The target is an HPt domain-containing protein from Heliobacterium.

Target sequence: MGYSIEEAAAALTLAPEDLQDIFEAFFAEAAETLERCEPAIRNGDFAMLGELVHDLKGSASNLRMEQVRELAYQLELAAKEGNMEKIQTDFSKLSLEVVRLKEQIQRYYE

Starting binder sequence: ARKRLKRLALRILRGMPPAEDRGSEPAPPPFYVELHTVLKVLADYRSGSLSEEEVEFHIEDIERKIREAAAAA

All structures here are computer models, and every effect on binding is an estimate that no experiment has tested.

The first variant combines L10A in the binder's first helix, R22A in the following loop and Y32W in the second helix. The starting design, which is the current lead, has no reliable pose, so its contacts are unknown. Does this variant bind more or less avidly?

Prediction: Less avidly. It has no reliable pose either, so no contacts explain the result.

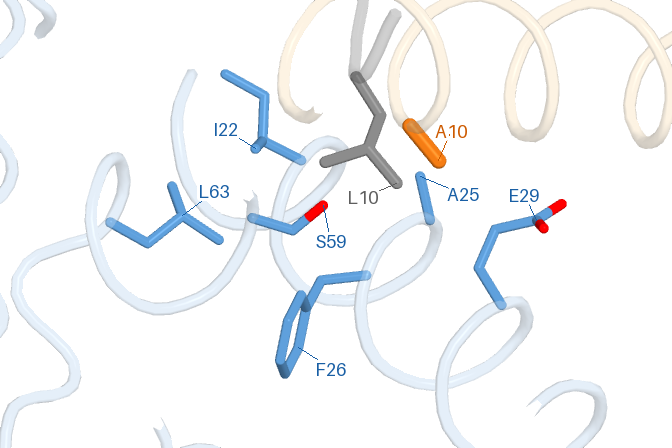
L10A is shown with target Ile22, Ala25, Phe26 and Glu29, with the old side chain gray, the new one orange and target residues blue. The close-ups each come from a single predicted structure, whose polar contacts are dashed; some don't hold up in repeat predictions, and the text doesn't count them.

R7Q and L13A alter the first helix, and A19G the loop, again at positions with no known contacts. Would one anticipate weaker binding than with the current lead?

Prediction: Yes, weaker binding is anticipated. The model still cannot place the binder with confidence, and the cause stays open.

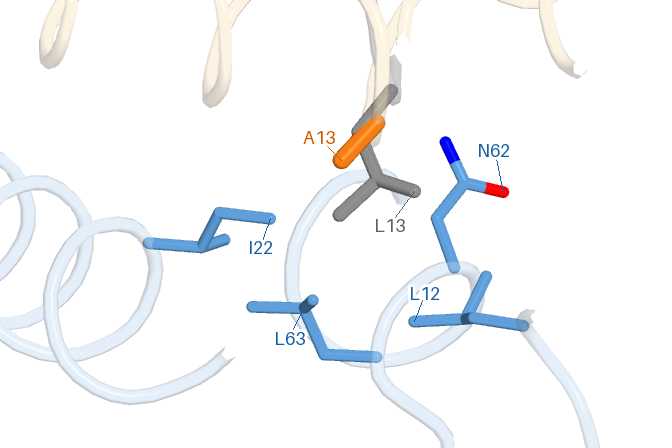
L13A is shown with target Leu12, Ile22, Asn62 and Leu63.

R14E reverses a charge in the first helix, while L42V and R46L change the second. None of the old residues has a known partner. Are these swaps harmful or helpful?

Prediction: Harmful, apparently. With no dependable pose, there is no contact to blame.

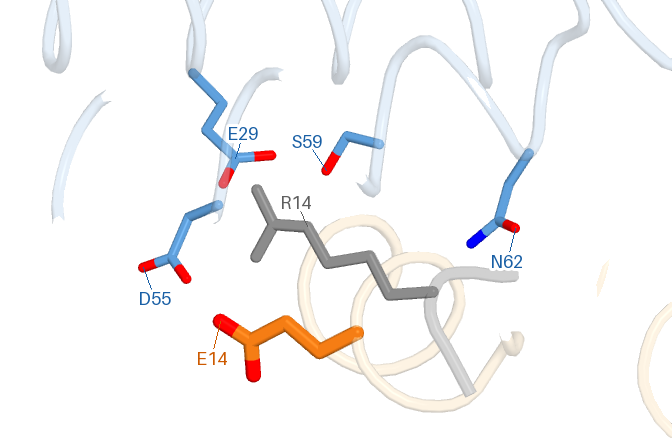
R14E is shown with target Glu29, Asp55, Ser59 and Asn62.

L10V and L39A shrink a leucine in each helix, and A43R adds a positive charge to the second, all on the same unplaced starting design. Do they reduce affinity?

Prediction: No, affinity seems to increase, and this variant becomes the current lead. A pose emerges, with binder Val10 against target Ala25 and Glu29, binder Ala39 against target Ile22, and binder Arg43 in a salt bridge with target Asp18. Smaller side chains may let the helices settle closer while arginine meets an acid, though the contributions cannot be separated.

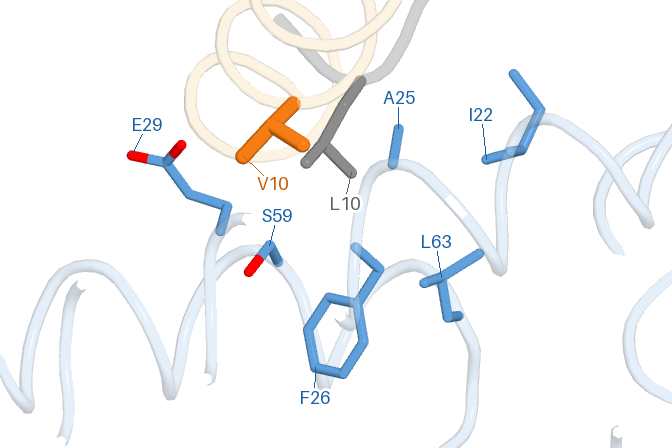
L10V is shown with target Ile22, Ala25, Phe26, Glu29, Ser59 and Leu63.

Next come K6A, P17G and H36L. In the first helix, binder Lys6 pairs with target Glu24 and rests on Ala25. Binder Pro17, in the loop, grazes target Asn62. In the second helix, binder His36 lies against target Thr13 and Leu14 and hydrogen-bonds to the backbone of Leu12 and Thr13. Is binding more or less avid with these swaps?

Prediction: More avid, and all three are carried forward. Binder Ala6 rests on target Asp21, binder Gly17 makes a backbone hydrogen bond to target Asn62, and binder Leu36 only brushes its predecessor's partners. The first helix adds contacts with target Asp21, Ile22 and Phe26, while binder Met16 loses its bond to Asn62 and binder Ala39 leaves Ile22. A better-seated first helix may outweigh the lost polar contacts.

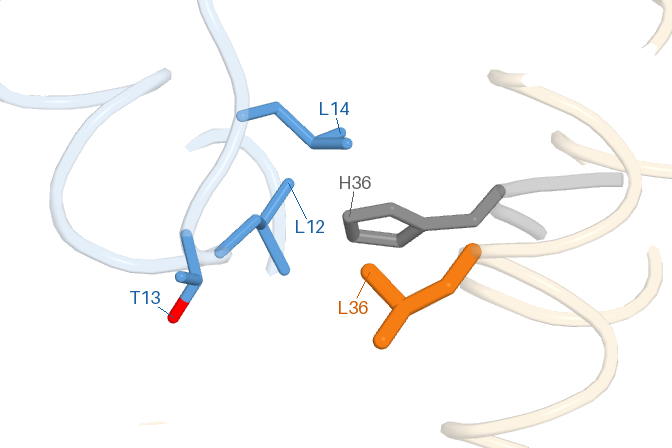
H36L is shown with target Leu12, Thr13 and Leu14.

Consider R14Q, Y32R and A39I. Binder Arg14 forms a salt bridge with target Glu29 and lies against Asp55. Binder Tyr32 rests on target Leu12 and hydrogen-bonds to its backbone and to Thr13, and binder Ala39 touches target Asp18. Would one expect this variant to bind less well?

Prediction: Yes, weaker binding is expected. Binder Gln14 loses the salt bridge, although binder Arg32 keeps hydrogen bonds and binder Ile39 reaches target Ile22. The pose shifts, and the first helix loses packing on target Asp21 and Ile22. The missing charge or the added bulk at position 39 could be responsible.

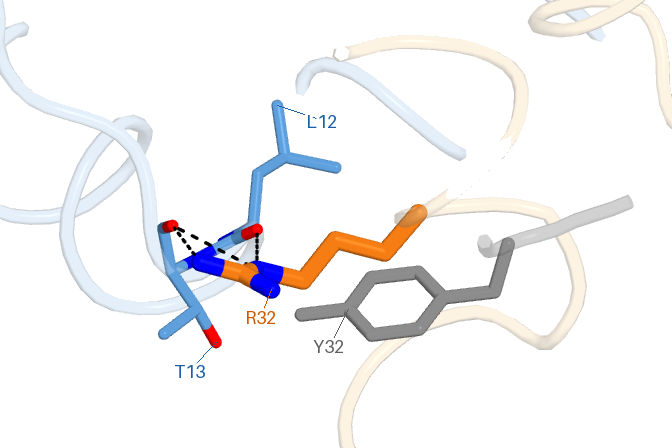
Y32R is shown with target Leu12 and Thr13.

L13Q, L35E and L36W replace three leucines. Binder Leu13 nestles among target Leu12, Ser59, Asn62 and Leu63, with a backbone hydrogen bond to Asn62. Binder Leu35 and Leu36 skim the target around Leu12. Are the swaps harmful or helpful?

Prediction: Very harmful, apparently. The binder no longer has a reliable pose. Putting polar groups at positions 13 and 35, beside target leucines, is a plausible cause, though the bulky tryptophan may contribute.

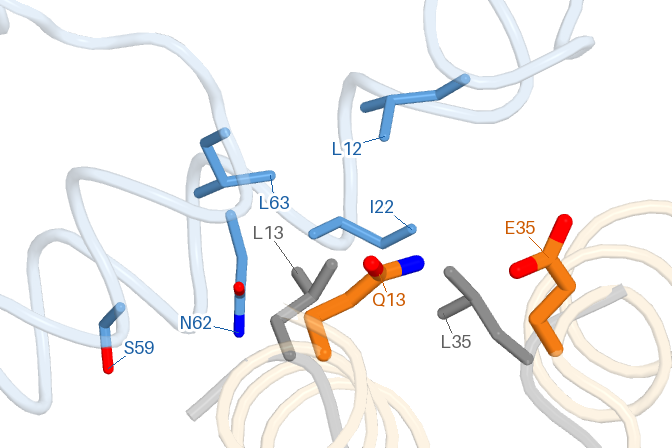
L13Q and L35E are shown with target Leu12, Ile22, Ser59, Asn62 and Leu63.

R14S, G17S and L36E replace the binder arginine paired with target Glu29, the glycine bonded to target Asn62 and the leucine skimming target Leu14. Does affinity fall?

Prediction: Yes, affinity seems to decrease. Binder Ser14 touches target Gly58 instead, Ser17 loses the backbone bond, and Glu36 rests on target Leu14. Binder Arg2 and Ala6 also let go of target Asp21. Serine may be a poor substitute both for arginine's charge and for glycine's backbone freedom.

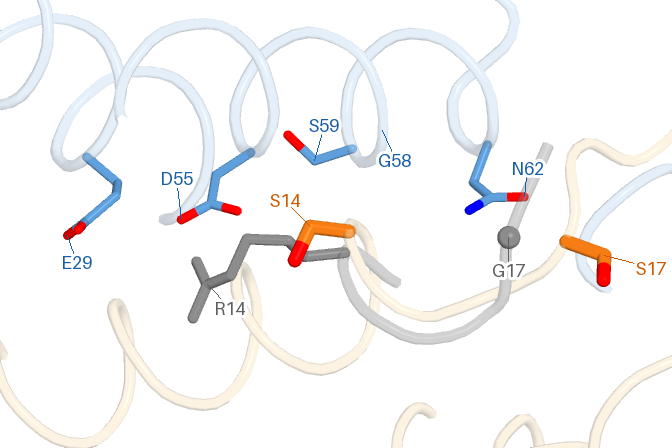
R14S and G17S are shown with target Glu29, Asp55, Gly58, Ser59 and Asn62.

Now take R22Q, Y32Q and L36Y. Binder Arg22 hydrogen-bonds to target Asn62 but sits near the like-charged Arg64. Binder Tyr32 and Leu36 meet the target stretch from Leu12 to Leu14. Does this variant bind more or less avidly than the current lead?

Prediction: Less avidly. Binder Gln22 has no stable partner, Gln32 keeps only the bond to the backbone of target Leu12, and Tyr36 makes just glancing contact. Relieving the repulsion probably does not repay the lost bonds and packing.

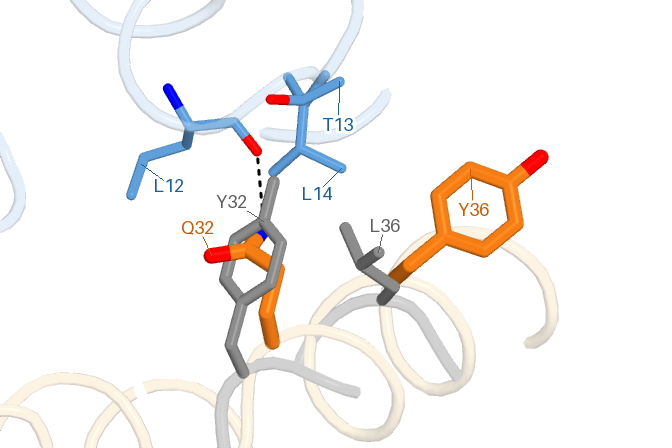
Y32Q and L36Y are shown with target Leu12, Thr13 and Leu14.

P18D alone replaces a binder loop proline that grazes target Ser61 and Asn62. Would one anticipate weaker binding?

Prediction: No, one would anticipate better binding, and this variant becomes the current lead. Binder Asp18 hydrogen-bonds to target Ser61. As the only swap, it earns the credit, perhaps because a carboxylate suits a hydroxyl flanked by target Lys57 and Arg69.

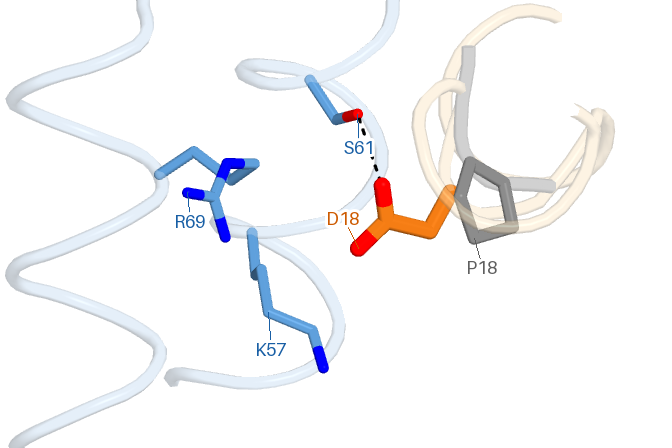
P18D is shown with target Lys57, Ser61 and Arg69.

The next swaps are K3E, L35F and R46K. Binder Lys3 has no lasting target contact, and binder Leu35 skims target Leu12. Binder Arg46 pairs with target Asp21 and hydrogen-bonds to the backbone of Glu17. Are they harmful or helpful?

Prediction: Helpful, apparently, and all are kept. Binder Phe35 spreads across target Leu12, Leu14 and Ile22, binder Lys46 retains the salt bridge, and Glu3 stays unengaged. Some contacts go, including binder Arg2 with target Glu24 and binder Leu13 with target Leu12. Fuller coverage of the hydrophobic patch is the likeliest gain, though it is not isolated.

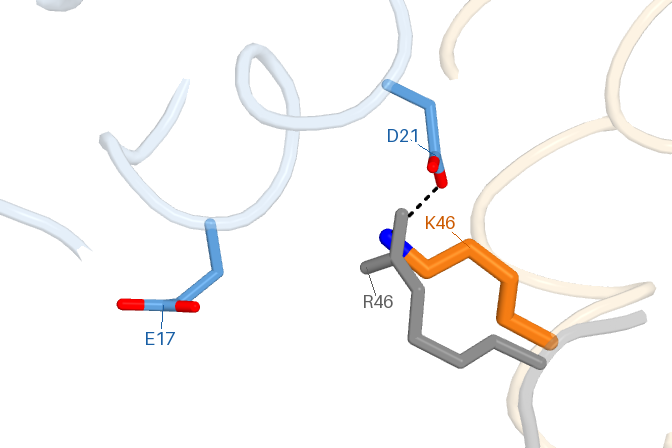
R46K is shown with target Glu17 and Asp21.

Y32F, L36M and A39Y all sit in the second helix. Binder Tyr32 hydrogen-bonds to target Leu12 and Thr13, while binder Leu36 brushes target Leu12 and Leu14, and binder Ala39 now rests on that Leu14. Do these swaps lower affinity?

Prediction: Yes, affinity seems to drop. Binder Phe32 makes only faint contact, Met36 rests on target Leu14, and Tyr39 touches Leu14 and hydrogen-bonds to target Asp18. However, binder Arg43 loses its salt bridge to that aspartate, and binder Val10 leaves target Glu29. The large ring at position 39 may displace a better interaction.

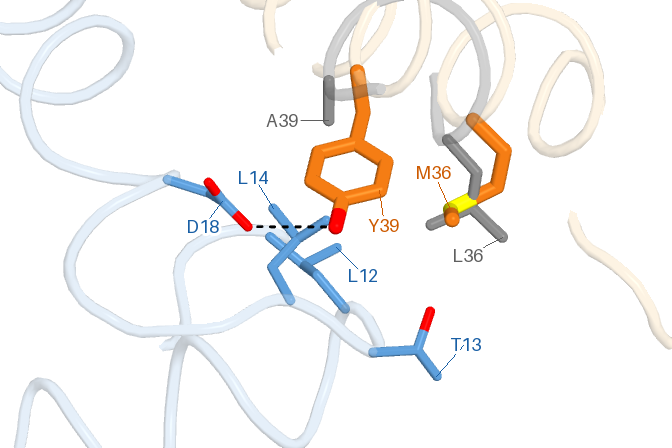
A39Y and L36M are shown with target Leu12, Thr13, Leu14 and Asp18.

Consider V10H, R14N and A19Y. Binder Val10 fits against target Ala25, Phe26 and Glu29, binder Arg14 pairs with that glutamate, and binder Ala19 has no steady partner. Is the variant's binding more or less avid?

Prediction: Far less avid. Binder His10 and Asn14 both hydrogen-bond to target Ser59, and binder Tyr19 engages target Ser61 and Arg64. Yet the salt bridge from position 14 is gone, and packing is lost between binder Arg7 and target Glu29 and between binder Leu13 and target Asn62. The new bonds seem a poor trade for the first helix's original fit.

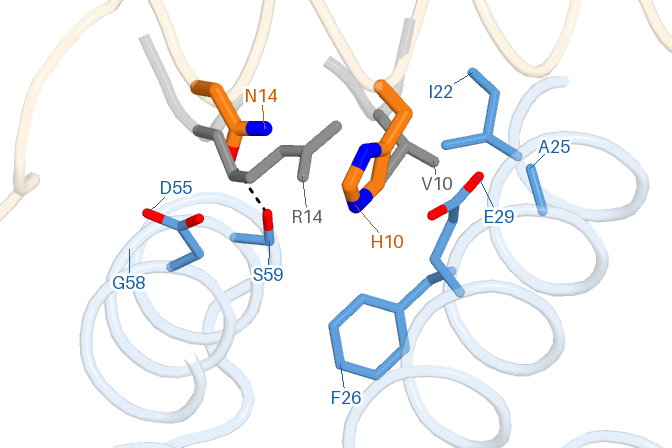
V10H and R14N are shown with target Ala25, Phe26, Glu29, Asp55 and Ser59.

R2H, L13V and R14Y change the first helix. Binder Arg2 and Arg14 form salt bridges with target Asp21 and Glu29, respectively, and binder Leu13 sits against target Ser59, Asn62 and Leu63. Would one expect poorer binding?

Prediction: Yes, much poorer binding is expected. No trustworthy pose remains. Removing two charges while shortening a well-packed side chain probably takes away too many anchors at once.

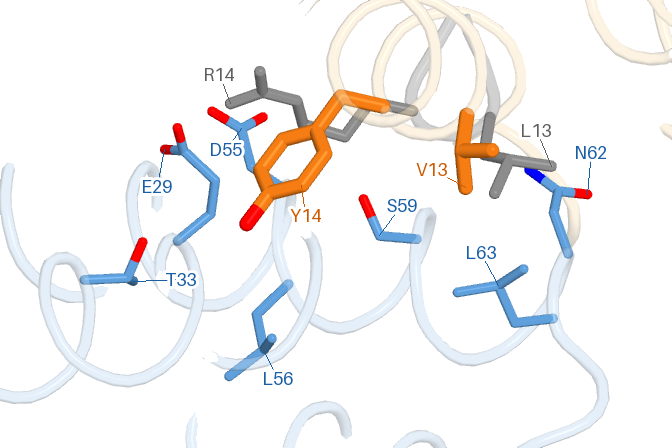
L13V and R14Y are shown with target Glu29, Asp55, Ser59, Asn62 and Leu63.

Another variant combines R7E, R14Y and Y32W. Binder Arg7 rests on target Ala25 and pairs with Glu29 and Glu32. Binder Arg14 also pairs with Glu29, and binder Tyr32 bonds to target Leu12 and Thr13. Is the combination harmful or helpful?

Prediction: Strongly harmful, apparently. Binder Glu7 merely grazes target Ala25, and binder Tyr14 lies on target Glu29, Asp55 and Ser59 without a charge. Binder Trp32 rests on target Leu12, which binder Phe35 leaves. The acidic patch loses both arginines and faces a new glutamate, which likely explains much of the drop.

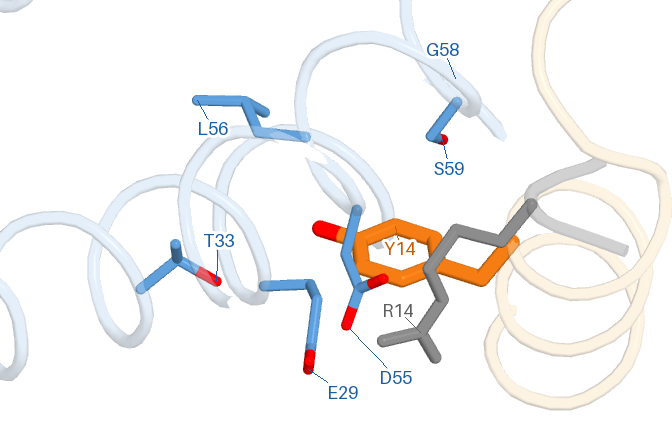
R14Y is shown with target Glu29, Asp55, Gly58 and Ser59.

V10Y, R14K and Y32R replace the binder valine against target Phe26, the arginine paired with target Glu29 and the tyrosine bonded to target Leu12 and Thr13. Do they reduce affinity?

Prediction: Yes, affinity seems to decrease sharply. Binder Tyr10 keeps valine's partners and adds target Ser59, and binder Arg32 still bonds to target Thr13. But binder Lys14 misses target Glu29, and binder Arg7 loses both salt bridges. A ring at position 10 may crowd the nearby charge pairs, and lysine may lack arginine's reach.

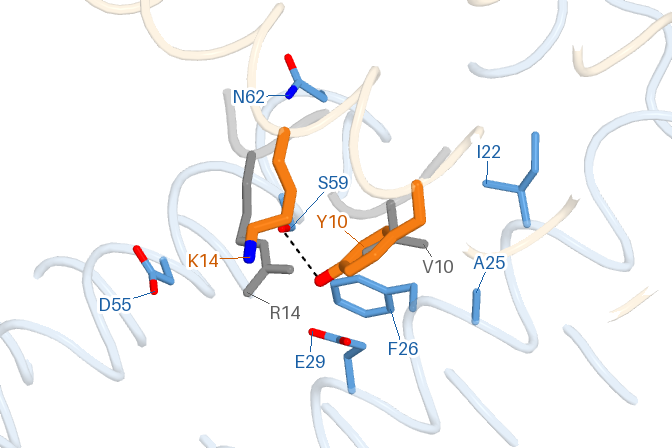
V10Y and R14K are shown with target Ala25, Phe26, Glu29, Asp55 and Ser59.

Next are L13F, D18K and L42F. Binder Leu13 sits against target Ser59, Asn62 and Leu63, binder Asp18 has no steady contact in the current lead, and binder Leu42 brushes target Asp21 and Ile22. Does this variant bind more or less avidly?

Prediction: Much less avidly. The model cannot place it reliably. Phenylalanine may not fit leucine's niche, and lysine may be repelled by the basic target residues near the loop, but neither effect is isolated.

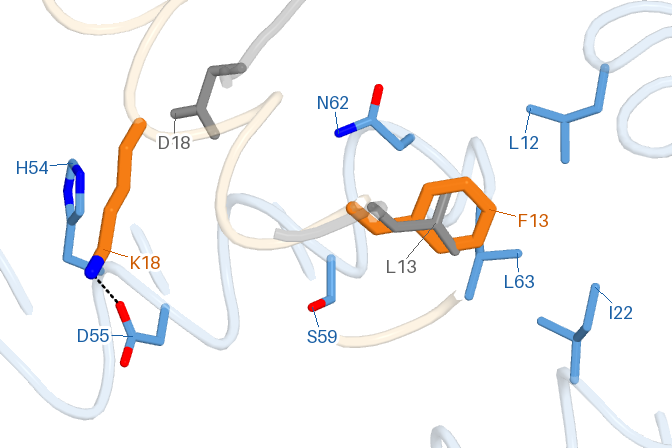
L13F and D18K are shown with target Leu12, Ile22, Ser59, Asn62 and Leu63.

D18E, F35L and R43K each preserve the general chemistry. Binder Asp18 lacks a steady partner, binder Phe35 covers target Leu12, Leu14 and Ile22, and binder Arg43 pairs with the target's own Asp18. Would one anticipate weaker binding?

Prediction: Yes, weaker binding is anticipated. Binder Glu18 touches target His54, but Leu35 only skims target Leu12, and Lys43 forms no salt bridge. Binder Ala39 also leaves target Leu14. Size and shape seem to matter here as well as chemical class.

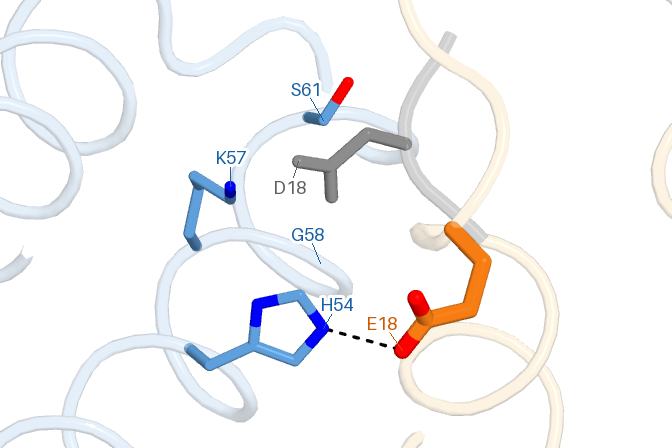
D18E is shown with target His54, Lys57, Gly58 and Ser61.

E20Q and S51T alter binder loop residues with no lasting target contact, while Y32F removes the hydroxyl from the binder tyrosine bonded to target Leu12 and Thr13. Are these swaps harmful or helpful?

Prediction: Helpful, apparently, and all three are kept. Binder Phe32 rests on target Leu12, Gln20 grazes target Ser61 and Arg69, and Thr51 stays unengaged. Binder Asp18 regains its bond to target Ser61 and pairs with Arg69. Since Y32F also appears in an earlier losing variant, the gain may come from the loop or depend on the neighboring residues.

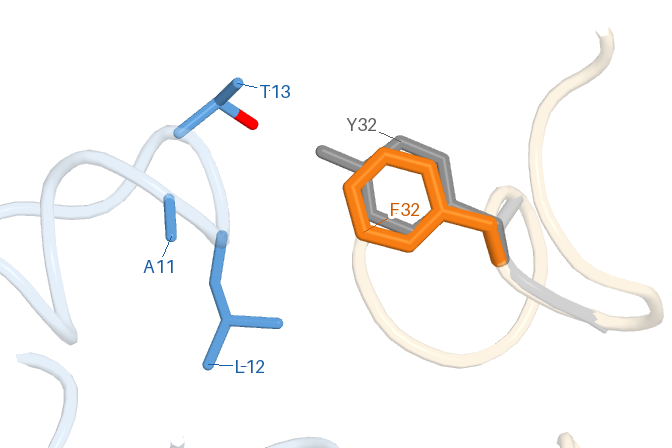
Y32F is shown with target Ala11, Leu12 and Thr13.

This variant is the best overall, with a confidently modeled interface and far better predicted binding than the starting design.

Final binder sequence: ARERLARLAVRILRGMGDAQDRGSEPAPPPFFVEFLTVAKVLRDYKSGSLTEEEVEFHIEDIERKIREAAAAA

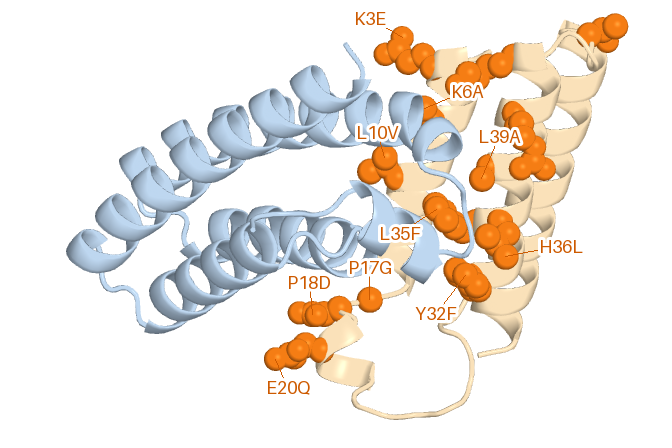
The final complex is shown with the target pale blue, the binder pale orange and the side chains that differ from the start as orange spheres.

The predictions favor a binder that meets the target's acids with positive charges: arginines at binder positions 7 and 14 for target Glu29, with Arg7 also reaching Glu32, Arg2 and Lys46 for target Asp21, and Arg43 for target Asp18. They favor compact nonpolar residues along the first helix, with Ala6 on target Asp21, Ala9 on Ile22, Val10 on Ala25 and Phe26, and Leu13 against Ser59, Asn62 and Leu63.

On the second helix, the preferred set is Phe32, Phe35, Leu36 and a small Ala39, which together cover target Leu12, Leu14 and Ile22. In the loop, the models favor binder Gly17 and Arg22 for hydrogen bonds to target Asn62, and a short acid, Asp18, for target Lys57, Ser61 and Arg69.

The predictions argue against replacing binder Leu13 or Arg14, placing rings at position 10 or bulk at 39, and reversing the charge at 7 or 18. Only P18D is tried alone, so the other preferences are inferred from swaps made together.